# Design review: a minibinder against a ribbon-helix-helix protein

The target was a ribbon-helix-helix domain-containing protein from Alphaproteobacteria, and the binder was a helical miniprotein of 72 residues.

Target sequence: MDNVVPDPMVRKRSVTIAGHRTSVSLEEPFWDALKDLARRRGISVNDLVTDIDARRTGNLSSAIRIHVLAAYRSDGEGASPDLRAEL

Starting binder: SQMEREFEQAVNGMGGFDPRVLRRLRRAYRILARRARRSARARRLLRLIQLAVRAQDEPAIRELLRTLEELA

Folding the sequences together gives this model.
């Protein structure tokens, strides 16, 4: 599914972090990637965002982008052997 | 392509970044663009990088570049 307009793709969504609702603005492809990563770990998106928030050093949206990019930039680093075998 | 033109326009607007960082970013983009022809995973990563560049998210860009250089 192709993206048509880059600027309208930013979506503001509420997430719950340690019992507090927090609003996060993030591009839809990053939301999709975040959902995929949470599914692979067997946890909810809220759980994954909570983990990212606990370890972040910058704003939450940037920390999420970093996490997503780190998961994809290396075929073998931080990835299971199953991911490499798929290639 | 329009995607490549959008990337270059976004990078040209990053005049405050270290020129060496920008050269590394362009190189990484070219490598991923070639992989994206045969890998849905690479296509997805390329799209995410374009969005991070458009957002001018320097911490995300620097982290990505640092890791790519360590693996090269």
């Amino acid at each position: 599914m192709d993206n048509v307009v880059p600027d309208p793709m930013v979506r503001k969504r509420s997430v719950t972090i340690a019992g507090h609702r927090t609003s996060v603005s993030l591009e839809e492809p990053f939301w999709d990637a975040l959902k995929d990563l949470a599914r692979r770990r067997g946890i909810s998106v809220n759980d994954l965002v909570t983990d990212i928030d606990a370890r972040r050093t910058g704003n939450l949206s940037s920390a999420i982008r970093i996490h997503v990019l780190a998961a994809y930039r290396s075929d073998g680093e931080g990835a299971s052997p199953d991911l490499r075998a798929e290639l | 392509s329009q995607m490549e033109r959008e990337f270059e326009q976004a990078v040209n607007g990053m005049g405050g970044f270290d020129p060496r960082v920008l050269r590394r970013l362009r190189r990484a983009y070219r490598i991923l663009a070639r992989r994206a022809r045969r890998s849905a995973r690479a296509r997805r990563l390329l799209r995410l990088i374009q969005l991070a560049v458009r957002a001018q998210d320097e911490p995300a860009i620097r982290e990505l570049l640092r890791t790519l250089e360590e693996l090269a």

The site was mostly helical. Target Pro29, Phe30, Ile66, Leu69 and Tyr72 formed a nonpolar surface, bordered by Glu27, Ser62, Arg65 and Arg73. All structures and changes in binding described here were computed, not measured.

## Helix 3 and the surface around target Tyr72

The first mutant carried I49V, at a helix 3 isoleucine that only grazed target Leu69. It was predicted to be a far stronger hit than the start and became the working design. Val49 made no steady contact, but the binder shifted: its Glu63 gained packing against target Leu69 and Ala70, its Thr67 hydrogen-bonded to the Leu69 backbone, and its Arg44 lost a hydrogen bond to target Tyr72. The smaller side chain may have let helix 4 seat better.

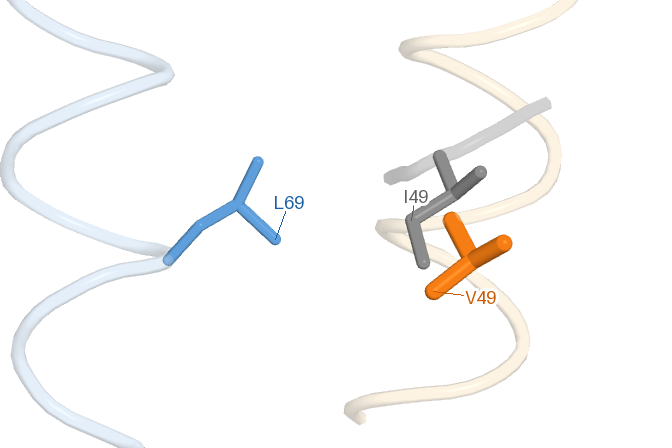
I49V beside target Leu69, with the old side chain in gray, the new one in orange and target residues in blue. Here and below, any dashes link polar atoms that lie close in one sampled model; the text goes by what most predictions agree on, which may be fewer bonds.

A42L enlarged a helix 3 alanine that had no steady target contact. With it in place, the binder roughly matched the working design in predicted binding, and the edit was not kept. The leucine found no lasting partner either, which probably explains the indifference.

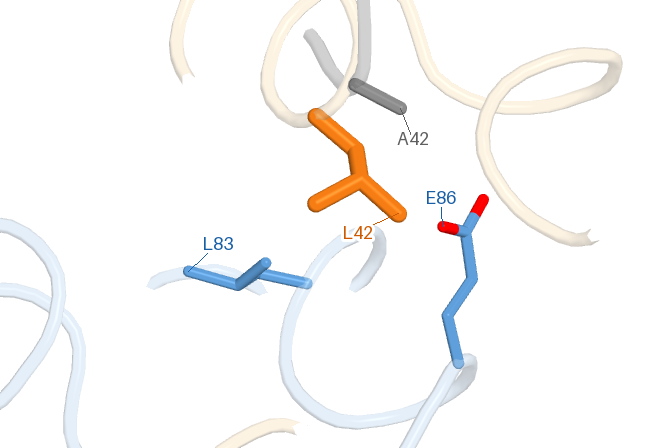
A42L with target Leu83 and Glu86.

L45P+R66Y replaced a helix 3 leucine resting on target Tyr72 and a helix 4 arginine near target Arg73. Given these edits, the mutant was expected to fall far short of the working design. Pro45 met target Leu83 instead, Tyr66 only brushed Arg73, and binder Arg41 left Tyr72. Proline tends to disrupt helices, although either edit could have been responsible.

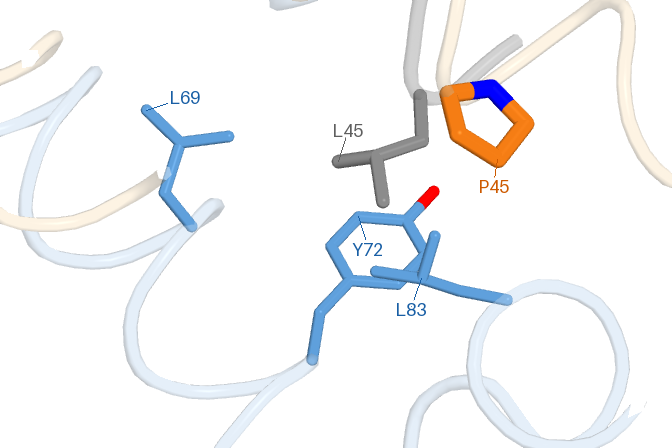
L45P with target Leu69, Tyr72 and Leu83.

R41F changed a helix 3 arginine lying against target Tyr72 and Pro81. This binder was a weaker predicted hit than the working design. Phe41 kept Tyr72 and reached target Gly78 and Leu83, so packing survived; a flexible, polar side chain may simply suit this edge better.

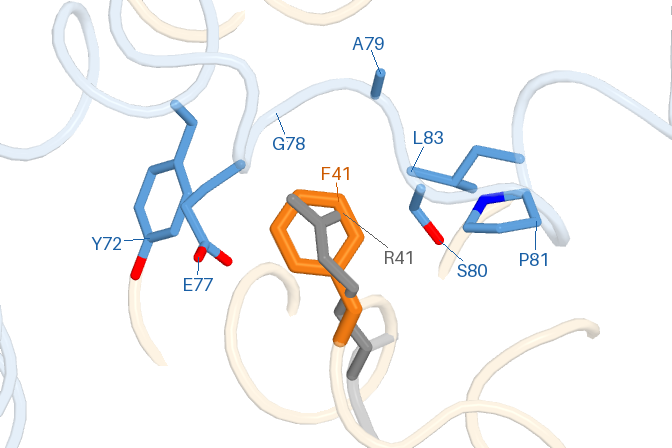
R41F with target Tyr72, Gly78, Pro81 and Leu83.

## The rim around target Tyr72 and Arg73

T67L removed a helix 4 threonine that hydrogen-bonded to the target Leu69 backbone and packed against Tyr72 and Arg73. With leucine there, the binder was predicted to underperform the working design. Leu67 retained only the Arg73 contact. The likely cost was the hydroxyl, whose hydrogen bond leucine cannot supply.

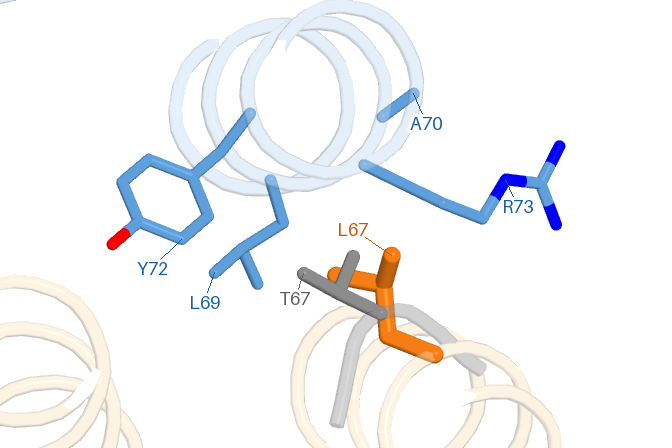
T67L with target Leu69, Ala70, Tyr72 and Arg73.

R41F+A42I altered the arginine on target Tyr72 and Pro81 together with its noncontacting neighbor. The mutant was expected to fall short of the working design in binding. Phe41 lay against target Tyr72, Gly76, Glu77 and Leu83, while Ile42 skimmed Glu77. Binder Arg44 gained a salt bridge to target Asp36, but binder Glu63 lost target Leu69. As with R41F alone, new contacts brought no advantage.

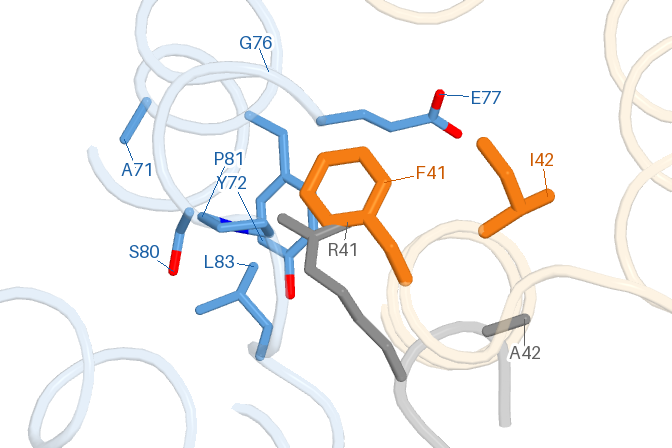
R41F+A42I with target Tyr72, Gly76, Glu77, Pro81 and Leu83.

R41Q+E63D changed the same arginine and a helix 4 glutamate that touched target Ile66, Leu69 and Ala70 and formed a salt bridge with Arg73. The binder was computed to be a far weaker hit than the working design. It could not be placed reliably on the target. Aspartate may have been too short to do both of the glutamate's jobs, but its effect was not isolated.

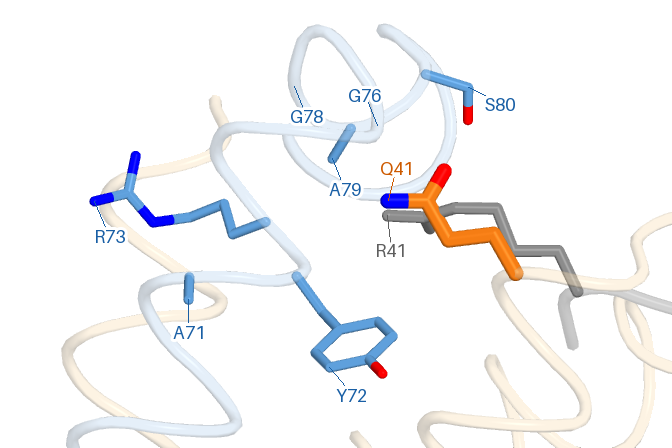
R41Q with target Tyr72, Arg73 and nearby residues.

## The patch at target Pro29 and Phe30, and its polar flanks

L48V+A52S affected two helix 3 residues: a leucine packed against target Pro29, Phe30 and Tyr72, and an alanine lightly touching Phe30 and Leu69. With both in place, the binder was predicted to underperform the working design by a wide margin. No dependable pose emerged. Either a shorter side chain or a new hydroxyl could have compromised this nonpolar patch.

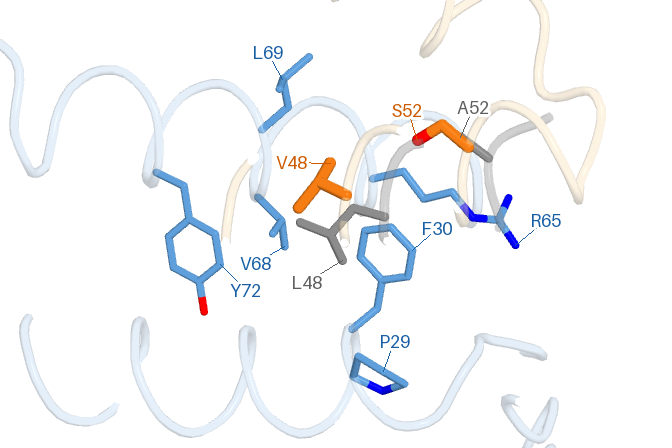
L48V+A52S with target Pro29, Phe30, Leu69 and Tyr72.

L51F+D57E enlarged a helix 3 leucine on target Glu27, Pro29 and Phe30, and lengthened a loop aspartate bonded to target Ser62 and Arg65. Given this pair, binding was expected to fall far below that of the working design. The binder's placement was uncertain, so contacts could not explain the loss.

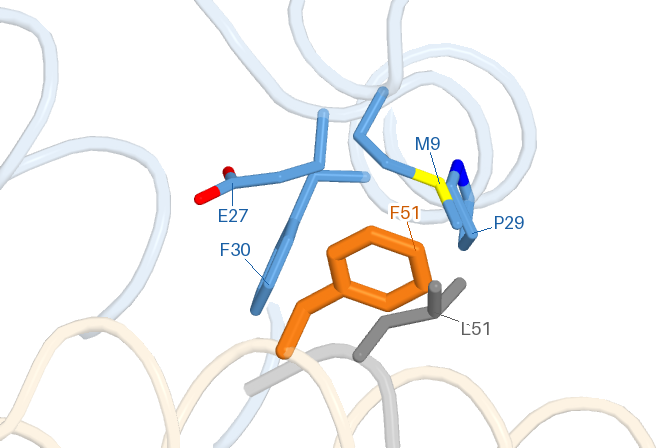
L51F with target Met9, Glu27, Pro29 and Phe30.

R66M removed a helix 4 positive charge close to the similarly charged target Arg73. The mutant was a far weaker predicted hit than the working design. Met66 hardly reached Arg73, and the binder moved. The arginine may have helped maintain the binding orientation despite the apparent repulsion, though its contacts did not show how.

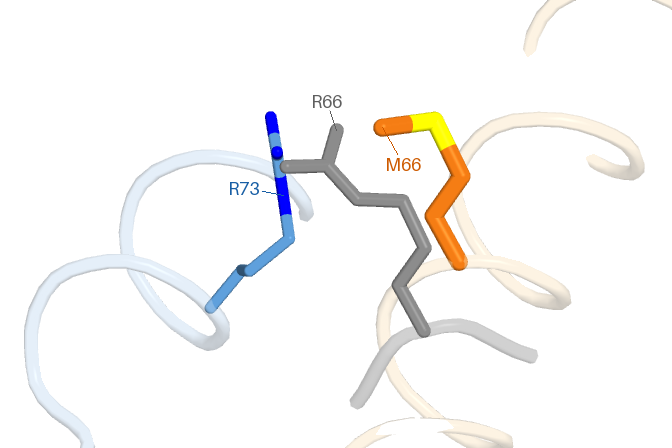
R66M with target Arg73.

R44D+L51R reversed a helix 3 charge that grazed target Tyr72 and replaced the leucine on target Glu27, Pro29 and Phe30. With these edits, the binder greatly underperformed the working design in the predictions. Its position on the target was unresolved. A charge against proline and phenylalanine is plausibly costly, but Asp44 may also have contributed.

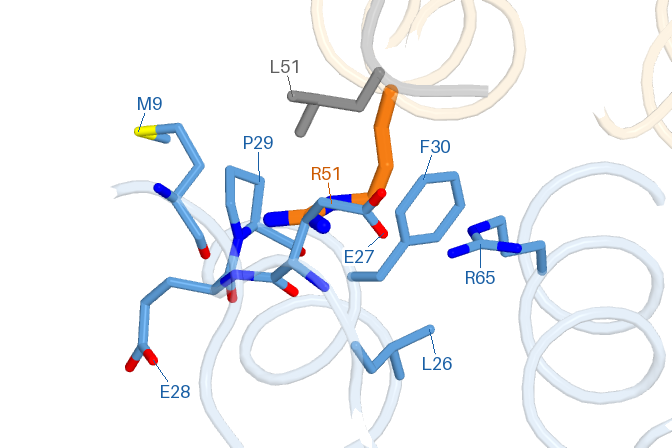
L51R, overlaid on the earlier design's pose, with target Glu27, Pro29, Phe30 and Arg65.

L48Y put an aromatic ring where leucine had met target Pro29, Phe30 and Tyr72. The mutant was expected to bind less well than the working design. Tyr48 exchanged Pro29 for target Leu69, and binder Thr67 lost both its hydrogen bond to the Leu69 backbone and its Tyr72 contact. The larger ring probably disturbed the neighboring helix's fit.

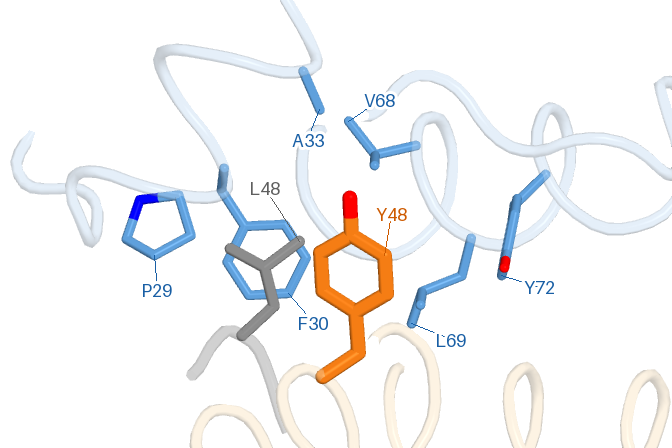
L48Y with target Pro29, Phe30, Leu69 and Tyr72.

L51F+E70L changed the leucine on target Glu27, Pro29 and Phe30, plus a helix 4 glutamate that touched target Arg73 and hydrogen-bonded to Ser74. This binder was modelled as a much weaker hit than the working design. Phe51 kept the old partners and added target Met9, while Leu70 kept Arg73 but lost Ser74. Both L51F mutants fared poorly, hinting at excess bulk, but neither tested it alone.

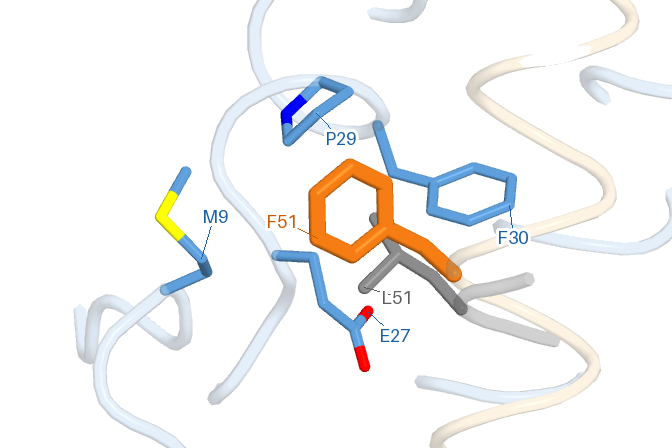
L51F with target Met9, Glu27, Pro29 and Phe30.

## The binder loop and its adjoining helices

D57E+L64A lengthened the loop aspartate bonded to target Ser62 and Arg65 and trimmed a helix 4 leucine resting on target Leu69. With both in place, the binder was predicted to outperform the working design, and it took over that role. Glu57 and Ala64 kept their predecessors' partners. Binder Leu32, Ser39 and Arg44 gained contacts with target Leu87, Glu86 and Asp36, respectively, while binder Arg41 left Tyr72 and Glu63 left Leu69. A subtly different fit may have helped, but this mutant alone could not separate the edits.

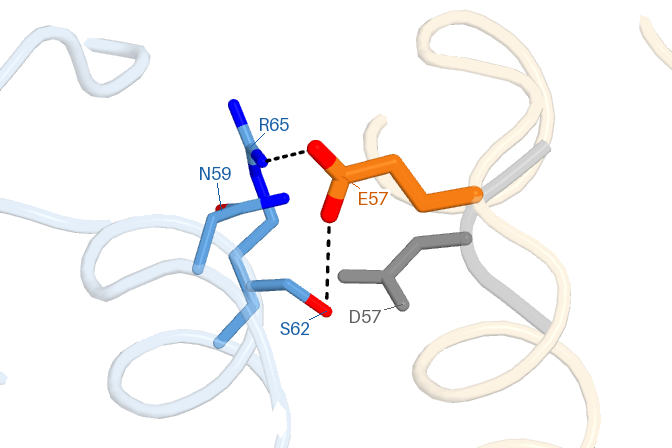
D57E with target Asn59, Ser62 and Arg65.

E57D restored aspartate where glutamate now held a hydrogen bond to target Ser62 and a salt bridge to Arg65. Given this edit, the mutant was expected to surpass the working design, and it was carried forward. Asp57 kept both bonds, binder Ala60 gained packing against Arg65, and the bridge from binder Arg44 to target Asp36 disappeared. The shorter acid may have drawn the loop closer. The comparison also pointed to L64A as the source of the preceding gain.

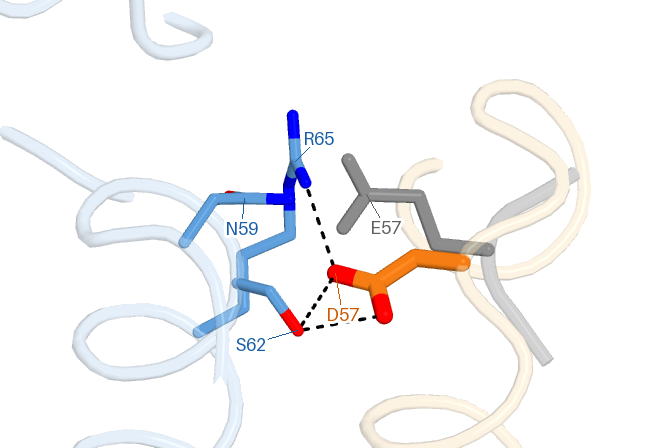
E57D with target Asn59, Ser62 and Arg65.

L48V+V49M shortened the leucine on target Pro29, Phe30 and Tyr72 and lengthened the valine grazing target Leu69. The binder was a far weaker predicted hit than the working design. Val48 traded Pro29 for Leu69, Met49 remained marginal, and the contacts with target Glu86 and Leu87 were lost. Tyr48 had also missed Pro29, suggesting that leucine's shape mattered, although bulk at position 49 could have shared the blame.

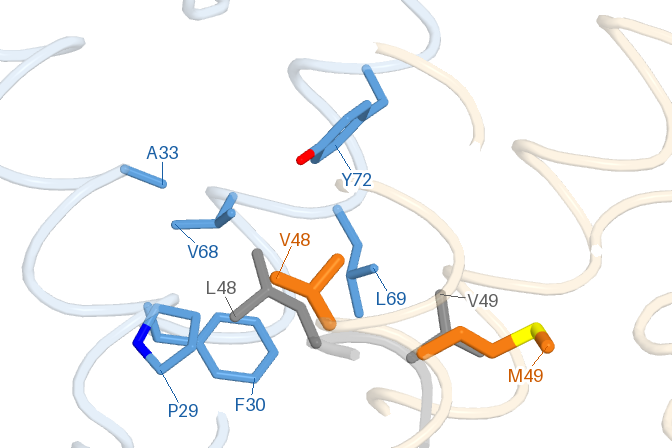
L48V+V49M with target Pro29, Phe30, Leu69 and Tyr72.

E70A removed a glutamate that now packed against target Arg73 and formed a salt bridge with it. With alanine there, the binder about matched the working design in predicted binding, and the edit was not adopted. Ala70 still touched Arg73, and its backbone hydrogen-bonded to target Arg84, perhaps offsetting the lost bridge.

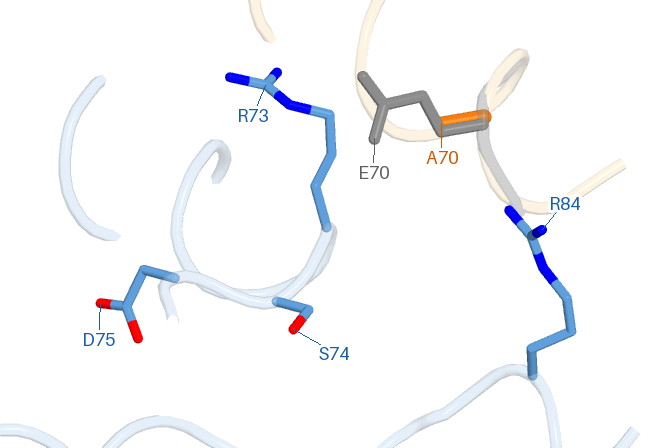
E70A with target Arg73, Ser74, Asp75 and Arg84.

## The whole interface

The best design was the start with I49V+L64A. It was predicted to bind far better than the start, with a confidently modelled interface.

Final binder: SQMEREFEQAVNGMGGFDPRVLRRLRRAYRILARRARRSARARRLLRLVQLAVRAQDEPAIREALRTLEELA

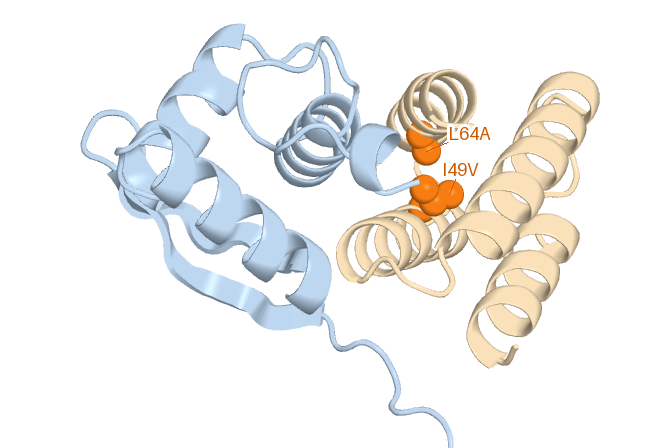
The final complex, with the target in pale blue, the binder in pale orange and side chains differing from the start as orange spheres.

The predictions favored medium-sized aliphatic side chains on binder helix 3: Leu45 on target Tyr72, Leu48 across Pro29, Phe30 and Tyr72, and Leu51 on Glu27 and Pro29. Of these, only position 48 was varied alone. Near target Leu69 they favored smaller residues, binder Val49 and Ala64.

Around that core, the preferred binder residues were polar: Asp57 for target Ser62 and Arg65, Thr67 for the Leu69 backbone, arginines at 41 and 66 and, less certainly, Glu63 for target Ile66 and Arg73. Binder position 42 tolerated leucine, and position 70 tolerated alanine.

The predictions argued against aromatic rings at binder positions 41 and 48, leucine at 67 and methionine at 66. Paired edits also cautioned against proline in helix 3, valine at 48, and bulk or charge at 51.